The target is GDP-L-fucose synthase, from Bacteria.

Target sequence: MLSLSEQRILVTGGAGFLGKQVINQLIVAGANPDKITVTRSRDCDLRDLDNCKRAAEHQDIIIHLAAHVGGIGLNREKPAELFYDNLMMGTQLIHAAYQAGVKKFVCVGTICAYPKFTPVPFHEDDLWNGYPEETNAPYGIAKKALLVQLQSYRQQYGFNGIYLLPVNLYGPEDNFDPRSSHVIPALIRKVYEAQQKGDKQLPVWGDGSPTREFLYSTDAALGIVMATQNYNESEPVNLGNNYEISIKDLVQLICELMEFDGEIIWETDQPNGQPRRCLDTTRAQEKFGFVAQTEFRQGLKNTIDWYRQNAK
Starting binder sequence: METIEERLRKAVKILEEMAEFAEEQRVKSLEDGDDSLAEAFDKLEMLIDVAQIQVEKVIDELRNR

Folding the sequences together gives this model.
């Protein structure tokens, strides 16, 4: 287990949703806050090679969380930006880290990189068995290329880069924007707005039968820090929750936790989406002992409570 | 008489306001070319975020009792 107390650690995206949790977990694991550096896209555009070089200087460890991401709408409207921004940031930062003598690079990828037709649960060995879903592919391929870069740099230079694949995250400070939010924040906001208007009906697309896996942001951060301390191999590693919930049960649980007294109206003429999406979590547990620790009901309650305190 | 949870929620609101202030001052410092002060506010903001996370964990613990 790598001791963090003397390490200079750069966390790209460290002021964001996942990044704040990673900073907290680093400090809990013994990292010195004075030796942690955070970059923000506003101040340090990692698409600029000189910025990558400056960011990598004098760092022992880089944890790369920064990404240009969004919901389905952004994927459809701006595929070229998603490809270019994510690829250039990661590619240049990895190279700059190698040149600067960084001891370990931790790259956080995306499950969007998995092939469109991947058997469920997703095993890391399936990652290259086909092309991603078309709307996800620019983002997914851009991030998956970084895995190949890290593996190539390990083979040629002995560069210690690891690659992690978290499932869909949720938690406090998630994105609740109605145009780009994922299913959990979208549902929480929808119920909240129905309560504010006094609506007694909550329309939801589909029949609720699909199941999904969600990982609490604190647990994702724990997994990232445990891998930073304990994982040094070239193979990618899933970070998952080992818990699935149907959309029907998810909506019912949100309504229960928020005390919504109305009726759920399933719009069954709308698409359901894929019937099941989840990760195999065996590799993370076997290689560095990671198991998600937050019960889903509790994580969901914490997320709802955060939204209520911050909703306007 | 205020409960422990109510007092901690007030602390969270104060920490949120401090983080917003630190971010504003960081941006202003960069615009003014004062990189040393910008770095000081950047570090302050990071530590406030961590403190907020820790206070929220105590609130969560109290709710589970």

Every structure here, and every effect on binding, is a reasonable guess computed by a structure prediction model, not a laboratory measurement.

The first variant carries two mutations, Glu31 to Lys on the binder's first helix and Glu56 to Arg on its second. In the starting design, the first incumbent, Glu31 has no steady contact with the target, and Glu56 only grazes the target's Trp306. Predicted affinity for the target after Glu31 to Lys and Glu56 to Arg: improved. Both mutations carry forward. Lys31 still touches nothing steadily, while Arg56 now lies against Trp306. A likely reason is that the longer arginine covers more of the tryptophan, though the two mutations are not tested apart. Elsewhere, binder Glu16 gains a hydrogen bond to target Asn310, and Met46 reaches target Val38.

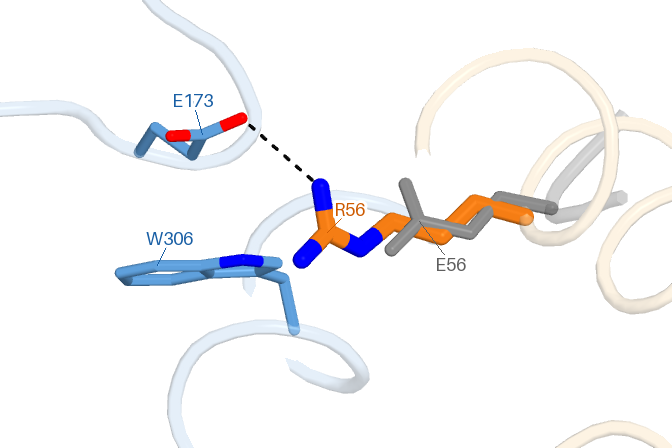
Glu56 to Arg on the binder, with the old side chain in gray, the new one in orange and target residues Glu173 and Trp306 in blue. In every panel, a dashed line is a polar contact in that particular model; the text follows the consensus of the predictions, so the two can differ.

The next variant combines Glu23 to Lys, on helix 1, with Met46 to Ile, on helix 2. In the incumbent, Glu23 forms a salt bridge with the target's Arg42, and Met46 sits in a greasy patch made by target residues Ile23, Pro33, Ile36 and Val38. Relative to the incumbent, Glu23 to Lys with Met46 to Ile is predicted to weaken the association with the target. The incumbent stays. Lys23 has no steady contact, and Ile46 keeps only Val38. Putting a positive charge where Arg42 had a negative partner probably hurts, but the shared trial leaves the blame undivided.

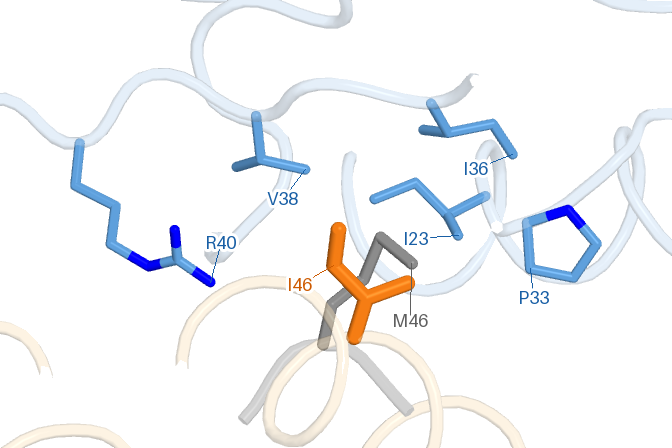
Met46 to Ile on the binder, beside target residues Ile23, Pro33, Ile36, Val38 and Arg40.

Four mutations come together next: Glu16 to Asp and Arg26 to Met on helix 1, and Leu47 to Ala and Gln54 to Glu on helix 2. In the incumbent, Glu16 hydrogen-bonds to target Asn310. Arg26 forms a salt bridge with target Asp43 and lies along target Arg40, despite the like charges of Arg40 and Arg42 nearby. Leu47 presses on target Pro33, and Gln54 hydrogen-bonds to target Asn24. With the incumbent as the baseline, this set is predicted to lower affinity for the target by a large margin, and none of it is kept. The model does not settle on a placement for the variant, so its new contacts cannot be read. Methionine cannot replace arginine's charge opposite Asp43, and alanine offers Pro33 less surface than leucine; either loss could contribute.

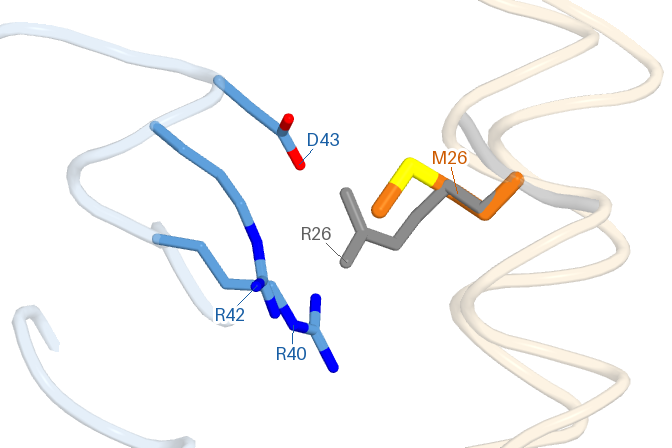
Arg26 to Met on the binder, with the variant laid onto the incumbent's pose, near target residues Arg40, Arg42 and Asp43.

Helix 1 changes at two places in the following variant, Glu16 to Lys and Glu23 to Asp. Glu16 holds its hydrogen bond to target Asn310, and Glu23 its salt bridge with target Arg42. Predicted affinity for the target after Glu16 to Lys and Glu23 to Asp: improved. Both mutations join the incumbent. Lys16 keeps the bond to Asn310, and Asp23 pairs with both Arg40 and Arg42 of the target. Keeping a negative charge at 23, facing two arginines, plausibly helps, though the share owed to each mutation is unknown. Met46 no longer reaches Val38.

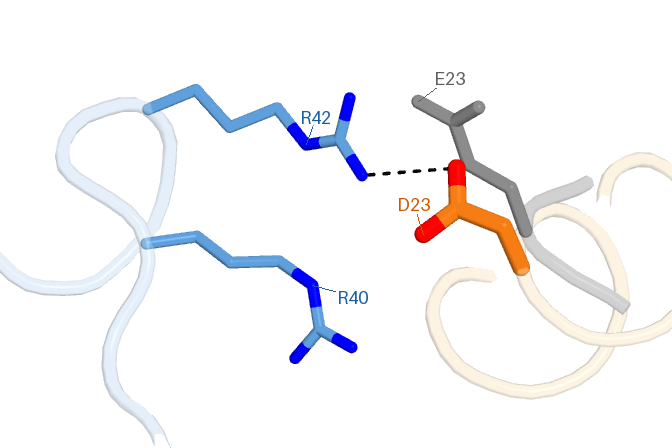
Glu23 to Asp on the binder, facing target residues Arg40 and Arg42.

Two helix 2 positions are altered next, Met46 to Ile and Asp49 to Asn. Met46 lies against target residues Ile23, Pro33 and Ile36, and Asp49 against target Lys20. Relative to the incumbent, Met46 to Ile with Asp49 to Asn is not predicted to alter the association with the target, and the incumbent stands. Ile46 shifts its contact to Val38, while Asn49 remains against Lys20. Both residues at 46 are hydrophobic and both at 49 are polar, which may be why little changes.

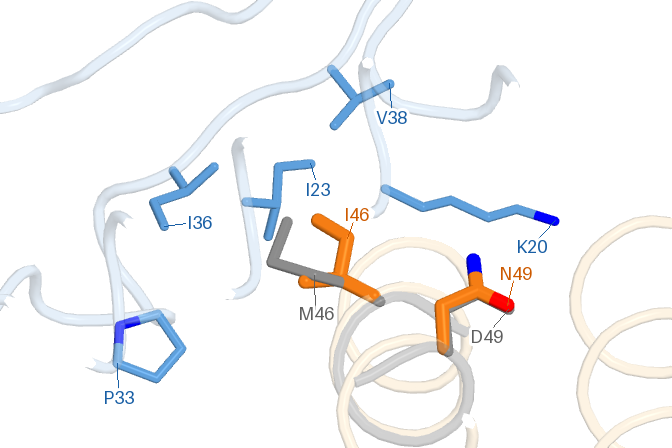
Met46 to Ile and Asp49 to Asn on the binder, with target residues Lys20, Ile23, Pro33, Ile36 and Val38.

Another helix 2 pair follows, Glu45 to Tyr and Asp60 to Glu. Glu45 forms a salt bridge with target Arg40. Asp60 rests on target Asn302 but sits close to the like charge of target Asp305. With the incumbent as the baseline, Glu45 to Tyr with Asp60 to Glu is predicted to lower affinity for the target, so neither is adopted. Tyr45 still lies against Arg40, and Glu60 against Asn302. The likelier cost is at 45, where tyrosine has no negative charge to pair with the arginine, but the variant does not isolate it.

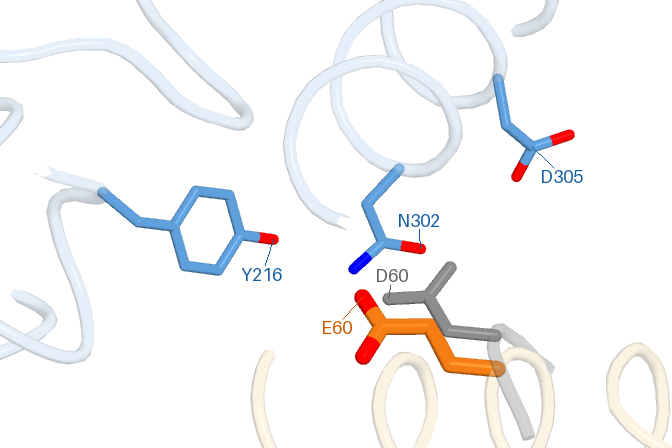
Asp60 to Glu on the binder, near target residues Tyr216, Asn302 and Asp305.

The next variant has four mutations: Ile4 to Thr and Val12 to Leu on helix 1, and Val55 to Thr and Asp60 to Val on helix 2. Ile4 and Val55 have no steady target contact, Val12 only brushes target Gln309, and Asp60 still sits on Asn302 beside the acidic Asp305. Predicted affinity for the target after these four mutations: improved. All four enter the incumbent. Leu12 now packs against Gln309, Val60 touches Gln298 and Asn302 lightly, and the two threonines contact nothing steadily. Larger leucine and the removal of a negative charge near Asp305 are both plausible contributors, but no single mutation can claim the gain.

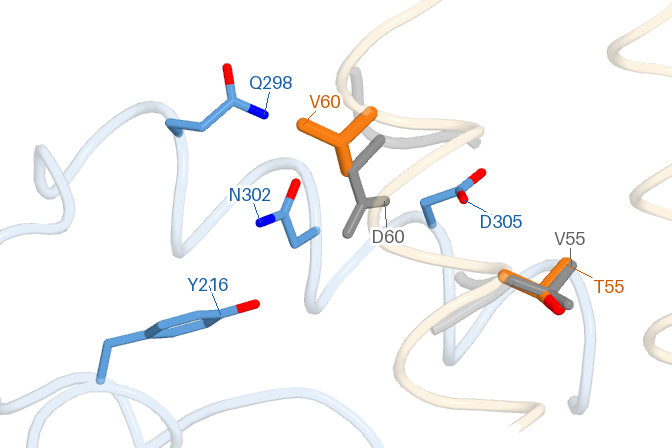
Val55 to Thr and Asp60 to Val on the binder, around target residues Tyr216, Gln298, Asn302 and Asp305.

Met46 to Ile returns, now with Glu39 to Phe, also on helix 2. Glu39 has no steady target contact, and Met46 lies on target Ile23 and Ile36. Relative to the incumbent, Glu39 to Phe with Met46 to Ile is predicted to weaken the association with the target, and the incumbent stays. Phe39 also contacts nothing steadily, and Ile46 again moves to Val38. The contacts do not explain the drop, since the same change at 46 held level beside Asn49.

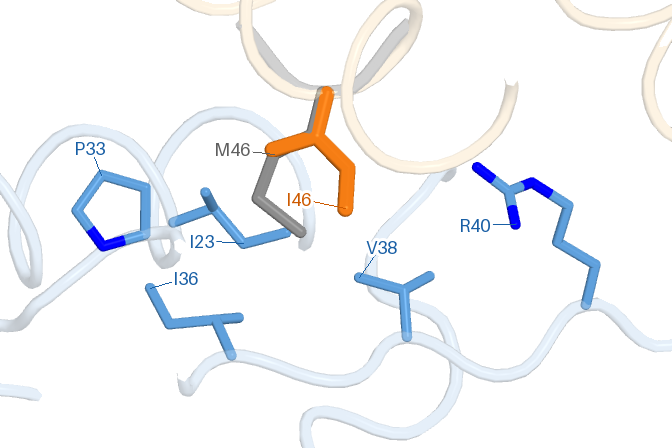
Met46 to Ile on the binder in the newer incumbent, with target residues Ile23, Pro33, Ile36, Val38 and Arg40.

Glu39 to Phe is then paired with Asp49 to Asn. Glu39 is still free of steady target contact, while Asp49 both packs against target Lys20 and forms a salt bridge with it. With the incumbent as the baseline, Glu39 to Phe with Asp49 to Asn is predicted to keep affinity for the target at baseline, and neither is taken up. Phe39 finds no steady partner, and Asn49 stays against Lys20 without the salt bridge. That charge pair seems to matter little here.

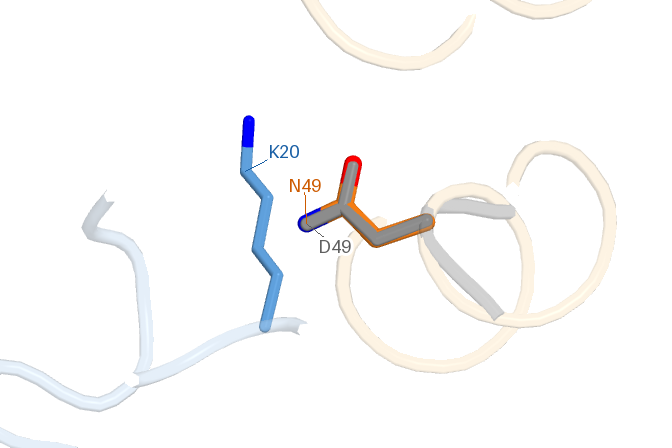
Asp49 to Asn on the binder, beside target residue Lys20.

Helix 2 next receives Asp42 to Trp and Arg56 to Lys. Asp42 forms a salt bridge with target Arg40; Arg56 pairs with target Glu173 and packs on Trp306. Predicted affinity for the target after Asp42 to Trp and Arg56 to Lys: strongly reduced. The incumbent is unchanged. The variant gets no reliable placement, so its contacts stay unknown. Lysine at least preserves the positive charge at 56, whereas tryptophan gives up the negative one facing Arg40, perhaps the greater loss.

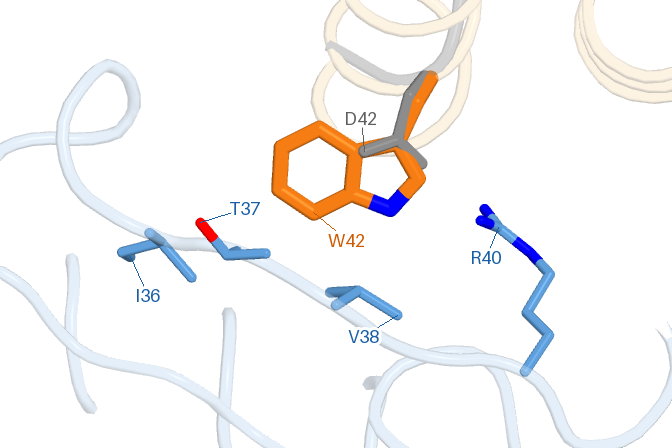
Asp42 to Trp on the binder, with the variant laid onto the incumbent's pose, near target residues Ile36, Thr37, Val38 and Arg40.

Four contact residues change at once in the next variant: Arg9 to Ile and Leu12 to Phe on helix 1, Met46 to Phe and Ile53 to Ala on helix 2. Arg9 forms a salt bridge with target Asp305, and both its side chain and its backbone hydrogen-bond to target Gln309, which Leu12 also packs against. Met46 covers Ile23 and Ile36, and Ile53 covers Lys20, Gln21 and Asn24, all on the target. Relative to the incumbent, this set is predicted to weaken the association with the target greatly, and it is dropped. Again the model commits to no pose. Losing arginine's charge opposite Asp305 and trimming Ile53 are reasonable suspects, but nothing separates the four.

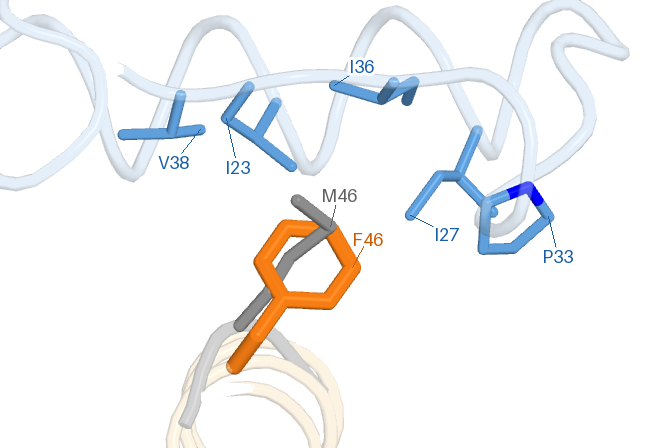
Met46 to Phe on the binder, among target residues Ile23, Ile27, Pro33, Ile36 and Val38.

The two ends of the binder are altered next, Met1 to His and Arg63 to Gln. Met1, in a loop, has no steady target contact; Arg63, on helix 2, forms a salt bridge with target Asp305. With the incumbent as the baseline, Met1 to His with Arg63 to Gln is predicted to keep affinity for the target at baseline, and the incumbent remains. His1 contacts nothing steadily, and Gln63 only skims Lys301 and Asp305. Arg9 also pairs with Asp305, which may make the charge at 63 dispensable.

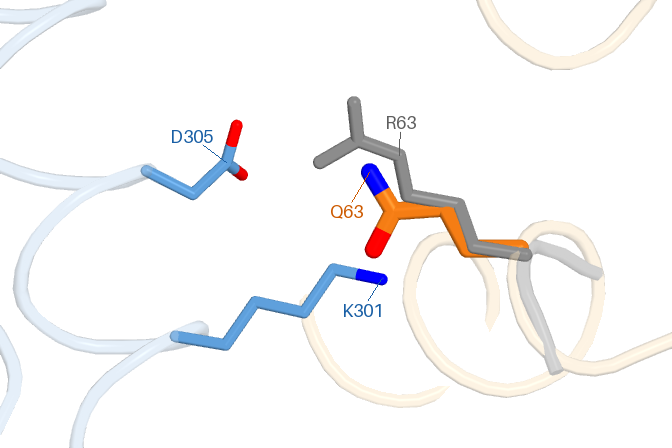
Arg63 to Gln on the binder, near target residues Lys301 and Asp305.

Met46 to Ile and Asp49 to Asn are now retried together in the newer incumbent, where Met46 lies on target Ile23 and Ile36, and Asp49 packs on and pairs with target Lys20. Predicted affinity for the target after Met46 to Ile and Asp49 to Asn: unchanged. The incumbent keeps its own residues. Ile46 turns to Val38, and Asn49 holds Lys20 without the salt bridge. Binder Lys43 also loses its side-chain hydrogen bond to the backbone of Pro33. As before, swapping one hydrophobic residue for another and one polar residue for another appears tolerable.

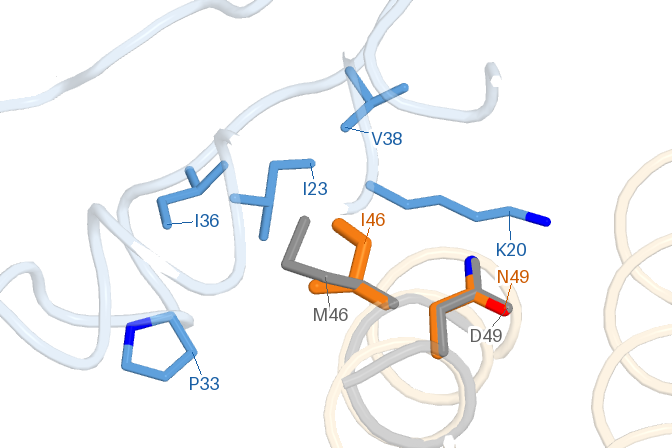
Met46 to Ile and Asp49 to Asn on the binder in the newer incumbent, with target residues Lys20, Ile23, Pro33, Ile36 and Val38.

Helix 1 then takes Lys16 to Arg and Leu30 to Val. Lys16 hydrogen-bonds to target Asn310, and Leu30 packs on target Asp43. Relative to the incumbent, Lys16 to Arg with Leu30 to Val is not predicted to alter the association with the target, and neither is adopted. Arg16 keeps the hydrogen bond and also packs on Asn310, while the smaller Val30 loses steady contact. The gain and the loss may offset each other.

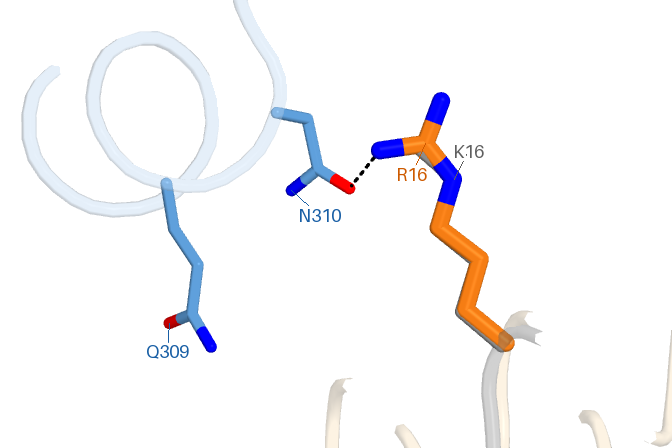
Lys16 to Arg on the binder, beside target residues Gln309 and Asn310.

The overall best is therefore the incumbent formed by the Ile4, Val12, Val55 and Asp60 mutations on top of the earlier changes at 16, 23, 31 and 56. Its predicted affinity is far better than that of the starting design.

Final binder sequence: METTEERLRKALKILKEMAEFADEQRVKSLKDGDDSLAEAFDKLEMLIDVAQIQTRKVIVELRNR

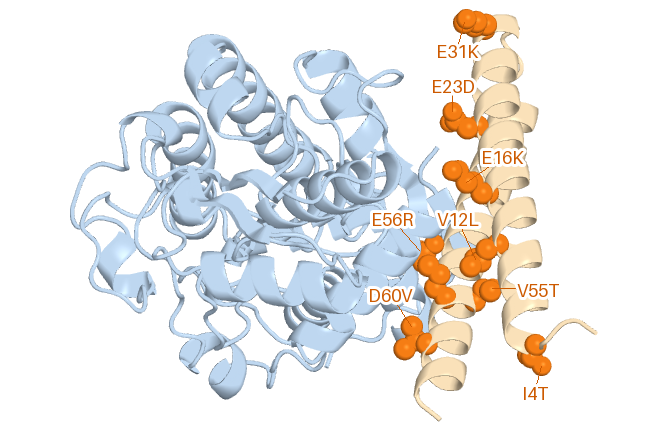
The whole final complex, with the target in pale blue, the binder in pale orange and the side chains that differ from the start as orange spheres.

The predictions favor a binder that answers this target's charges and fills its greasy patch. Opposite Arg40 and Arg42, they favor acidic residues at 23, 42 and 45; variants placing lysine, tryptophan or tyrosine there all fare worse, though always in company. Arginine at 26 suits Asp43, and arginine at 9 suits Asp305 and Gln309. Arginine at 56 serves Trp306 and Glu173.

Between these charges, hydrophobic side chains at 46, 47, 50 and 53 carry the packing against the target's first helix and the Pro33 to Ile36 stretch. Methionine or isoleucine can serve at 46, although isoleucine's record is mixed. Leucine at 12 fits against Gln309, and lysine or arginine at 16 reaches Asn310.

Some positions look forgiving: asparagine can stand in at 49, and glutamine at 63. What the predictions advise against is reversing or erasing charge beside the target's arginines, and changing several contact residues at once, which twice ends in a steep predicted loss and leaves no way to tell which change is to blame.